Point mutations in a minibinder designed against molybdopterin synthase

Target, the molybdopterin synthase catalytic subunit from Alphaproteobacteria: MIKISIQNEEFDVTAEIKQLSSKSIGAIATFCGMVRDSSKDSSLISLTLEHYPGMSEATLEEIAQKAKKEWPIDSITIVHRVGRLKPEEMIVFVGCASAHRHAAFDGCQYIMDYLKTDAPFWKAEETKGGRTWVSERENDKAAKKRWHLEESN

Starting design, a 79-residue minibinder: QYSRRVSSQNRERTVKFFRQQNPDAKISESGDYVLMEANGITLRLKGNILILIPSENLEKKLKRLNIFTRYLVRMVISQ

Predicted starting complex, target first:
């Protein structure tokens, strides 16, 4: 099972974990991405996330499908928020359910690594000084290189 | 020549994100026409129809595009 939801609404992590559970599941690995105030003066008012409908769903589906090909993962859930979020709110939940913990952990980490680099979410930060768009893609390219991945594409 | 219909909402997002993701882009708008040129790729909107203008060495150019621009080109080609 692959569940992908891109939504404005808050989500319930406990409910999502329960949906991943079944008799055959031995491990569920999860990640929660949070709105973090990284500004110099702790002045973050909000984080606005935009996406390109169609592109975002297809990209997340491809990432999840590849994870299931690489590891024995039974179920994957990705819930990603868009719109205006405040500090301490959750941005994204990734859950990977497998009979085996190594597959759950590796799948979860794989999905998050590729979500951060390939998923088309653009962010704008609002502070007392105004609104600015964050250019995360340049930083993510540098981080991707640190993993010594041979990207032939 | 490849083309693809986009929603009116995505038409606006296409121009906005193309400009944002390609700071040195050449973008010209006239009526319902928008021409968007960056990194050796030229895309045109006529109303809600997105068109890839033919170019040489497209495969090599795709590898050097940002993820958004590459998605647009692939979406148009897959029609």
């Amino acid at each position: 099972m692959i569940k992908i939801s891109i939504q404005n609404e808050e989500f319930d992590v406990t409910a999502e974990i329960k949906q991943l559970s079944s008799k055959s599941i031995g491990a569920i690995a999860t990640f929660c991405g949070m709105v973090r105030d990284s500004s110099k003066d702790s002045s973050l008012i909000s984080l606005t996330l935009e996406h390109y409908p169609g592109m975002s769903e297809a990209t997340l589906e491809e990432i999840a499908q590849k994870a299931k090909k690489e590891w024995p993962i039974d179920s994957i859930t990705i819930v990603h928020r868009v719109g205006r979020l405040k500090p301490e709110e959750m941005i994204v939940f990734v859950g990977c359910a497998s009979a085996h913990r190594h597959a759950a952990f590796d799948g979860c980490q794989y999905i998050m690594d590729y979500l951060k680099t390939d998923a088309p979410f653009w962010k704008a930060e609002e502070t007392k000084g105004g609104r600015t768009w964050v250019s995360e893609r340049e930083n993510d390219k540098a981080a991707k290189k640190r993993w010594h991945l041979e990207e032939s594409n | 020549q490849y083309s693809r219909r986009v929603s009116s909402q995505n038409r606006e997002r296409t121009v906005k994100f193309f400009r944002q993701q390609n700071p040195d882009a050449k973008i010209s708008e006239s009526g319902d026409y928008v021409l968007m040129e960056a990194n050796g790729i030229t895309l045109r909107l006529k109303g809600n129809i997105l068109i890839l203008i033919p170019s040489e060495n497209l495969e090599k150019k795709l590898k050097r595009l940002n993820i958004f621009t590459r998605y647009l080109v692939r979406m148009v080609i897959s029609q």

The starting site centres on target Tyr52 and includes Glu50, His51, Pro53, Met55, Asp118 and Trp122. The binder meets it with its first helix (including Asn10, Arg13, Thr14, Lys16, Phe17 and Gln21) and its third (Ile67, Phe68, Tyr71 and Leu72). All structures and binding effects are computed rather than measured, and may be mistaken. Each variant mutates the best design so far and is compared with it.

The binding prediction for p.Val6Leu is a loss. This binder loop position only grazes target Tyr52 with either side chain, so the extra carbon adds no useful packing. Binder Arg13 also loses its hydrogen bond to the target His51 backbone, which may account for the decline.

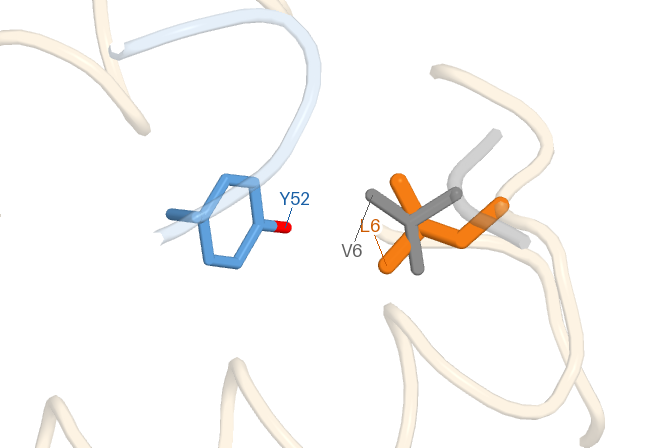
Binder mutation p.Val6Leu beside target Tyr52, with the old side chain gray, the new one orange and target residues blue. Only one of the repeated predictions is pictured each time, with dashes for its possible hydrogen bonds; the description keeps to bonds found in a majority of the models.

With p.Thr14Val, modelled binding drops sharply. Binder Thr14 hydrogen-bonds to target Tyr52, and valine keeps its shape but replaces the hydroxyl with a methyl. The variant cannot be placed reliably on the target, suggesting that this polar contact helps position the first helix.

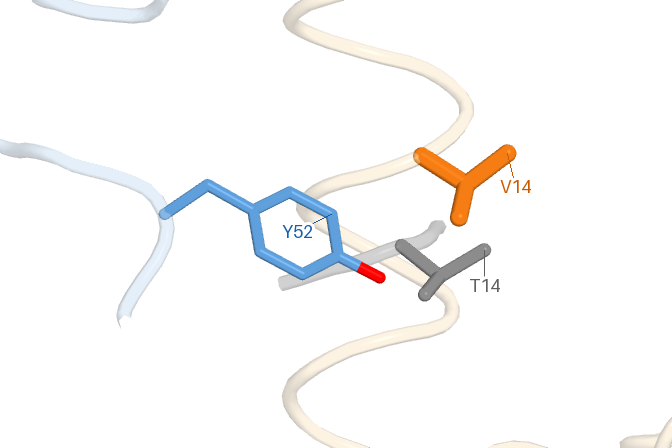
Binder mutation p.Thr14Val near target Tyr52.

Carrying p.Leu72Phe, the binder is expected to hold the target far less firmly. Binder Leu72 packs against target Tyr52 from the third helix. No dependable binding arrangement emerges with phenylalanine, perhaps because its rigid ring needs more room than is available.

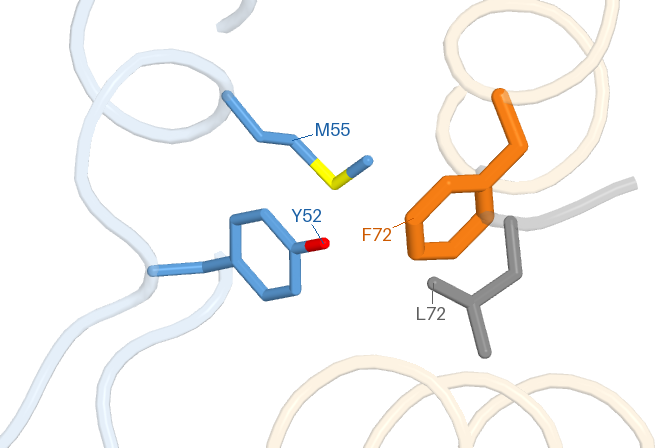
Binder mutation p.Leu72Phe with target Tyr52 and Met55.

By the model's reckoning, p.Gln21Leu is a stronger binder than the best design so far. Both side chains rest on target Trp122, but in this arrangement nonpolar leucine plausibly suits the indole ring better than an amide does. Binder Ile67 also gains contact with target Met55. The mutation is carried forward.

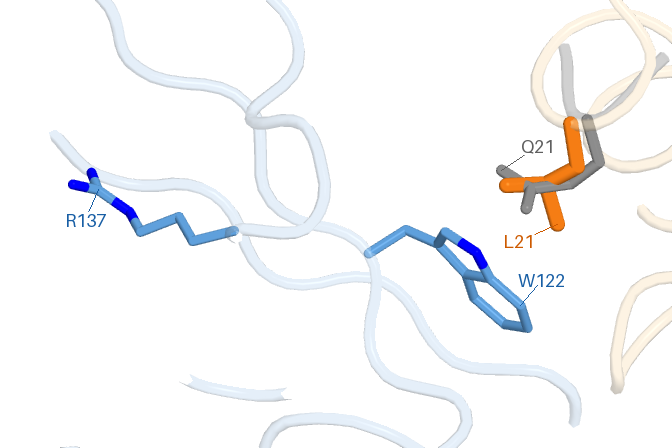
Binder mutation p.Gln21Leu with target Trp122 and Arg137.

The computed effect of p.Glu59Met is to leave binding about as it is. Neither side chain at this position in the binder's second helix makes sustained contact with the target, consistent with its charge mattering little. Glu59 stays.

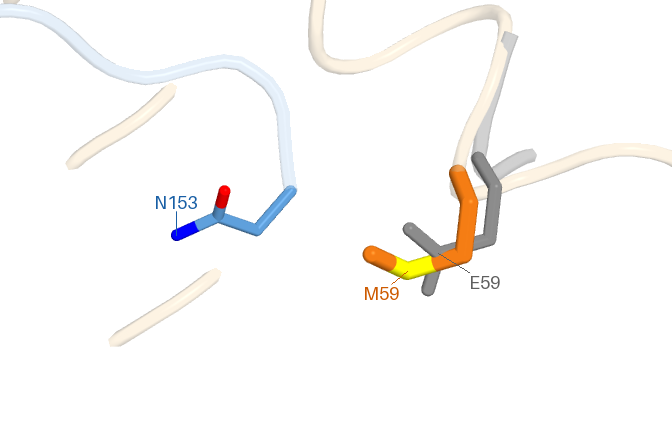
Binder mutation p.Glu59Met with target Asn153.

Variant p.Asn10Asp gives a predicted gain in affinity. Binder Asn10 lies against target Tyr52 and hydrogen-bonds to the Pro53 backbone; aspartate, lacking the amide donor, keeps only the packing. The binder shifts, bringing its Lys16 onto target Trp122 and its Phe17 onto Pro120 and Phe121. In exchange, the binder's Arg13 loses its bond to target His51, Leu21 leaves Trp122, and Ile67 leaves Met55. The benefit probably comes from this repositioning, and Asp10 is retained.

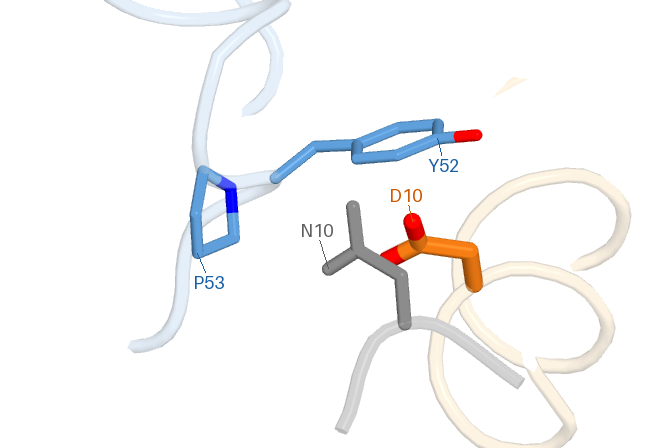
Binder mutation p.Asn10Asp with target Tyr52 and Pro53.

For p.Arg13Leu, the prediction is a loss of binding. The long side chain of binder Arg13 spans target Tyr52 and Pro53, whereas leucine reaches only Tyr52. The reduced coverage may be what costs this design.

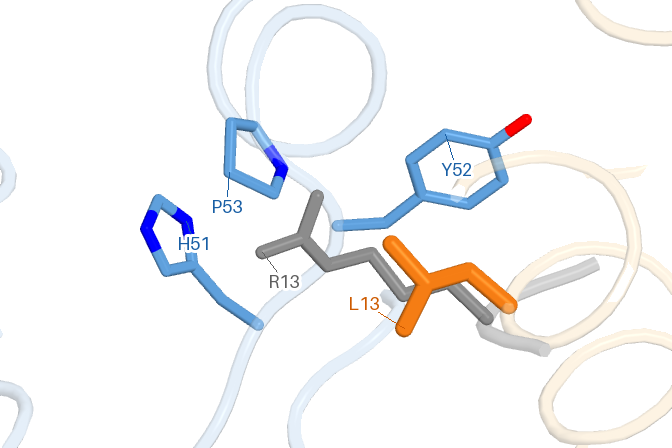
Binder mutation p.Arg13Leu with target His51, Tyr52 and Pro53.

With p.Phe17Tyr, binding holds roughly steady in the model. Either ring packs against target His51, Tyr52, Pro120, Phe121 and Trp122, so the added hydroxyl appears tolerated without being useful. Elsewhere, binder Tyr71 loses a hydrogen bond to target Glu62. Phe17 remains.

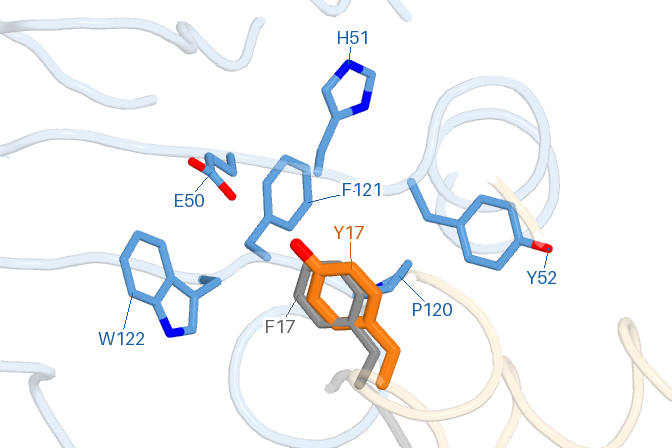
Binder mutation p.Phe17Tyr among target His51, Tyr52, Pro120, Phe121 and Trp122.

Bearing p.Thr14Leu, the binder is predicted to grip the target less firmly. Leucine packs on target Tyr52 but cannot reproduce threonine's hydrogen bond to it. Together with the valine result, this suggests that nonpolar contact is a poor substitute for the hydroxyl.

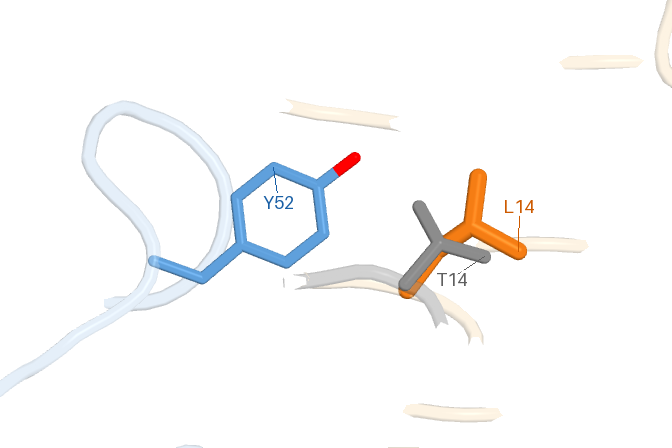
Binder mutation p.Thr14Leu beside target Tyr52.

The model rates p.Ile67Glu a much weaker binder than the best design so far. Since the shift, binder Ile67 packs against target Thr59, Glu62 and Asp118, with a backbone hydrogen bond to Asp118. Glutamate yields no trustworthy complex, plausibly because it brings a charge into a close-packed spot already flanked by acids.

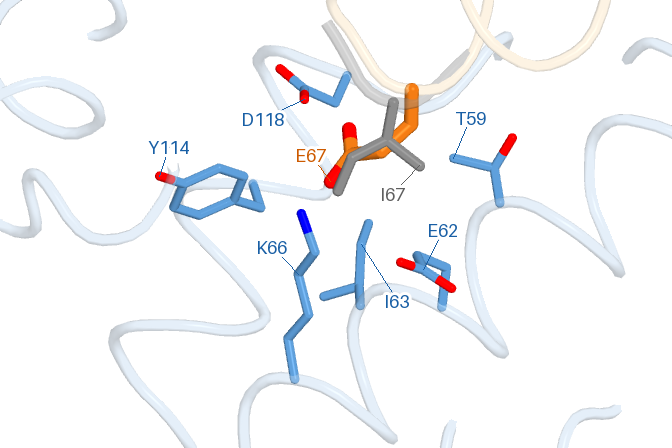
Binder mutation p.Ile67Glu, overlaid on the earlier design's pose, with target Thr59, Glu62 and Asp118.

The expected effect of p.Ile67Lys is to weaken binding severely. A positive charge might seem suited to target Glu62 and Asp118, yet the isoleucine's packing again gives way to an unresolved placement. With both charges disfavored, the position appears to depend on nonpolar fit.

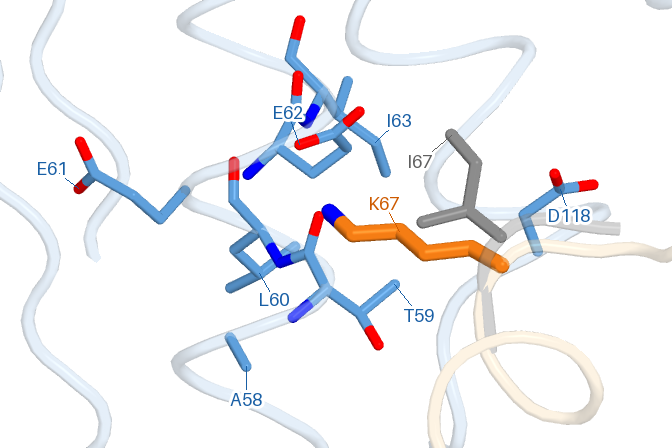
Binder mutation p.Ile67Lys, overlaid on the earlier design's pose, with target Thr59, Glu62, Ile63 and Asp118.

Variant p.Tyr71Gln brings a large gain in predicted affinity. Binder Tyr71 packs on target Ala58 and Glu62 and hydrogen-bonds to the latter; glutamine keeps the Ala58 contact and the hydrogen bond with less bulk. Binder Arg74 now forms a salt bridge with target Glu62, and binder Met75 meets target Met55. Removing the ring may let the third helix settle closer. Gln71 is carried forward.

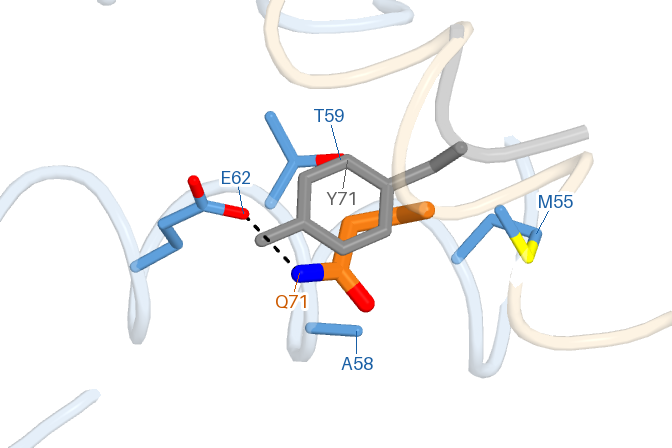
Binder mutation p.Tyr71Gln with target Met55, Ala58, Thr59 and Glu62.

The computed result for p.Ile67Arg is a large loss. Binder Ile67 now nests among target Thr59, Glu62, Ile63, Lys66, Tyr114 and Asp118. Arginine forms salt bridges with Glu62 and Asp118 and a hydrogen bond to Tyr110, but gives up Thr59, Lys66 and the backbone bond to Asp118. Binder Asn66 and Phe68 also lose their Asp118 contacts. The new charge pairs apparently cannot repay the disturbed fit.

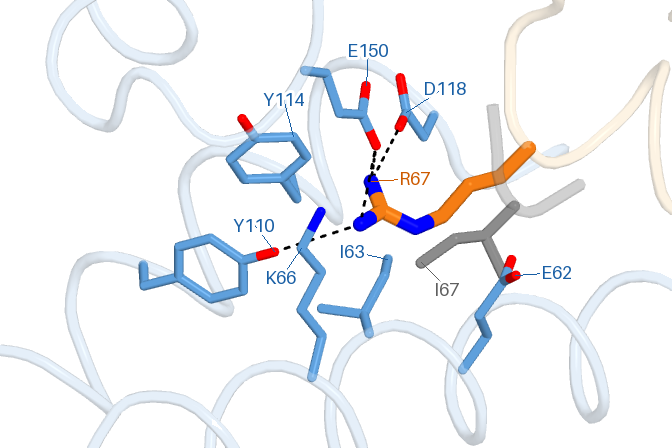
Binder mutation p.Ile67Arg with target Glu62, Ile63, Lys66, Tyr110, Tyr114 and Asp118.

With p.Phe17Leu, predicted binding falls steeply. Leucine still touches target Tyr52, Pro120 and Trp122 but misses His51 and Phe121, and binder Lys16 loses its salt bridge to target Glu50. Although binder Arg13 gains contacts with target His51 and Trp122, the pocket seems to need a broad ring.

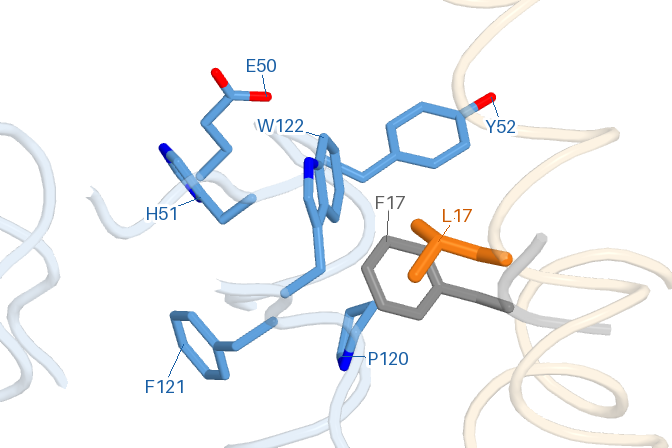
Binder mutation p.Phe17Leu among target Glu50, His51, Tyr52, Pro120, Phe121 and Trp122.

Given p.Phe17His, the binder is expected to hold the target less tightly. Histidine keeps target Tyr52 and Pro120 while losing His51, Phe121 and Trp122. Its smaller, more polar ring probably fills the pocket less well than phenylalanine or tyrosine.

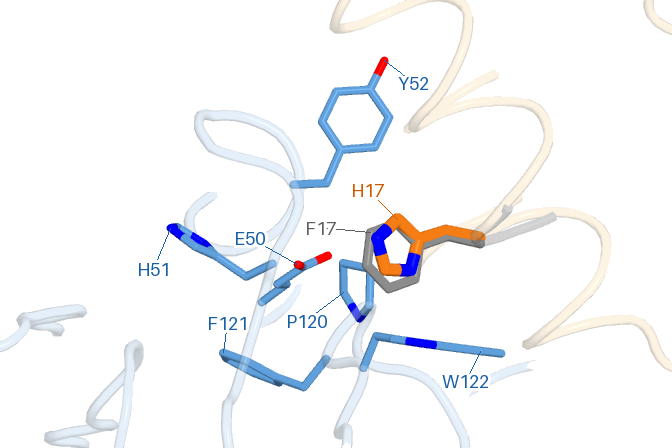
Binder mutation p.Phe17His among target His51, Tyr52, Pro120, Phe121 and Trp122.

By the model's estimate, p.Arg13Leu, now in the Gln71 background, binds about as well as the best design so far. Leucine again keeps target Tyr52 and loses Pro53, so these contacts do not explain why the earlier penalty disappears. Arg13 stays.

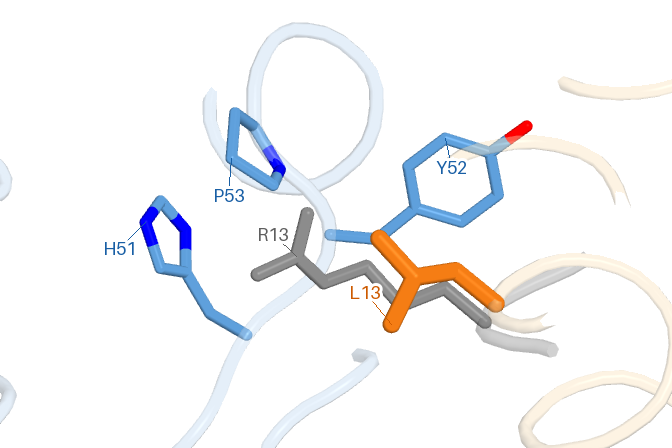
Binder mutation p.Arg13Leu in the Gln71 background, with target His51, Tyr52 and Pro53.

The modelled effect of p.Phe68Met is to weaken binding greatly. Binder Phe68 packs on target Tyr52, Met55 and Pro120, and its backbone hydrogen-bonds to that of Asp118. Methionine keeps only Met55, turning toward Ser56 and Thr59. Binder Gln20 and Leu21 lose contacts with target Phe121 and Ala119, respectively, suggesting that the ring helps seat both helices.

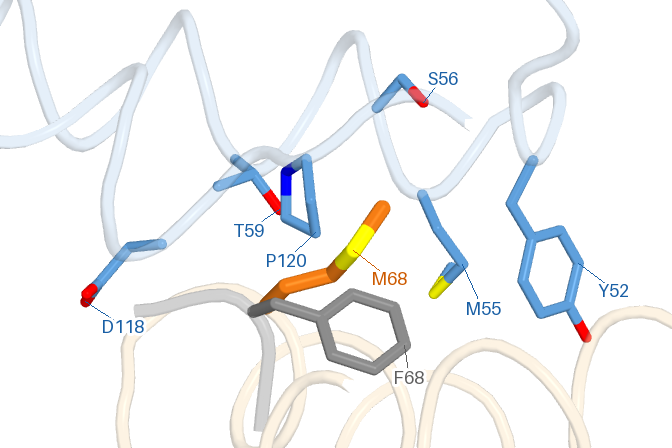
Binder mutation p.Phe68Met with target Tyr52, Met55, Ser56, Thr59, Asp118 and Pro120.

Variant p.Leu21Phe shows a predicted loss in affinity. Binder Leu21 now lies on target Asp118, Ala119 and Pro120, and phenylalanine adds Thr117. However, binder Asn66 loses its packing on target Asp118 and Phe68 its backbone bond there, so the bulky ring may disturb that region.

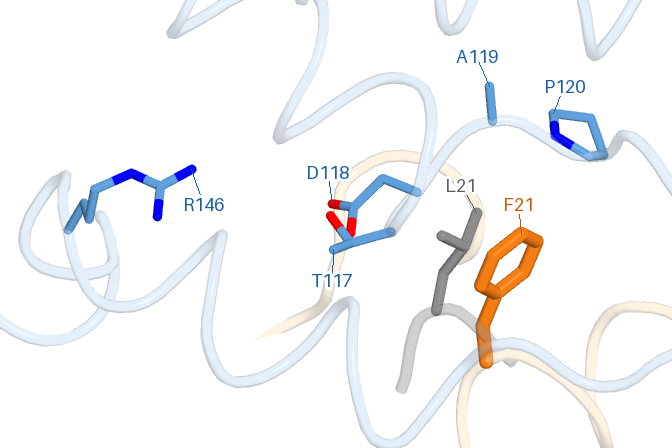
Binder mutation p.Leu21Phe with target Thr117, Asp118, Ala119 and Pro120.

The prediction for p.Leu21Lys is essentially no change. Lysine trades target Pro120 for Thr117 and hydrogen-bonds to the backbones of Thr117 and Ala119, while binder Gln20 gains contact with target Trp122. These additions may offset the same Asp118 losses seen with phenylalanine. Leu21 is kept.

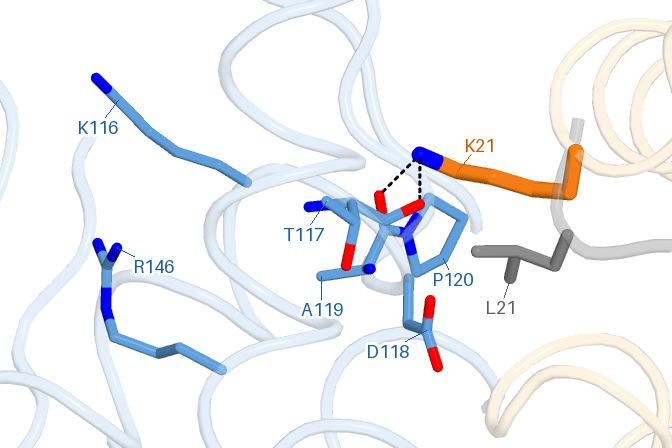
Binder mutation p.Leu21Lys with target Thr117, Asp118, Ala119 and Pro120.

The best design overall is p.Asn10Asp+p.Gln21Leu+p.Tyr71Gln, predicted to bind far better than the starting design, with a confidently modelled interface.

Final sequence: QYSRRVSSQDRERTVKFFRQLNPDAKISESGDYVLMEANGITLRLKGNILILIPSENLEKKLKRLNIFTRQLVRMVISQ

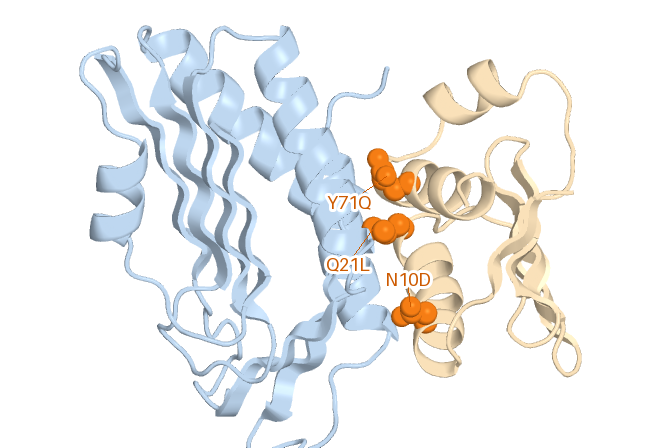
The final complex, with the target pale blue, the binder pale orange and side chains that differ from the start as orange spheres.

The predictions favor a binder that surrounds target Tyr52 and Pro120 with close-fitting side chains. Binder position 17 needs a large aromatic ring, phenylalanine or tyrosine, position 68 prefers phenylalanine, and position 14 prefers threonine, which hydrogen-bonds to Tyr52. Isoleucine at binder position 67 fills the space between target Thr59, Ile63 and Tyr114. Target Glu62 is well served by binder Gln71 and by salt bridges from Arg70 and Arg74, while binder Lys16 pairs with target Glu50. Aspartate is favored over asparagine at binder position 10. Position 21 accepts leucine or lysine, and position 13 tolerates leucine in the final background.

The predictions argue against charge at binder position 67, even when it forms salt bridges, against nonpolar replacements for Thr14, and against smaller or more flexible substitutes for Phe17 and Phe68. Added bulk is also disfavored, whether leucine at position 6, phenylalanine at 21 or 72, or tyrosine in place of Gln71.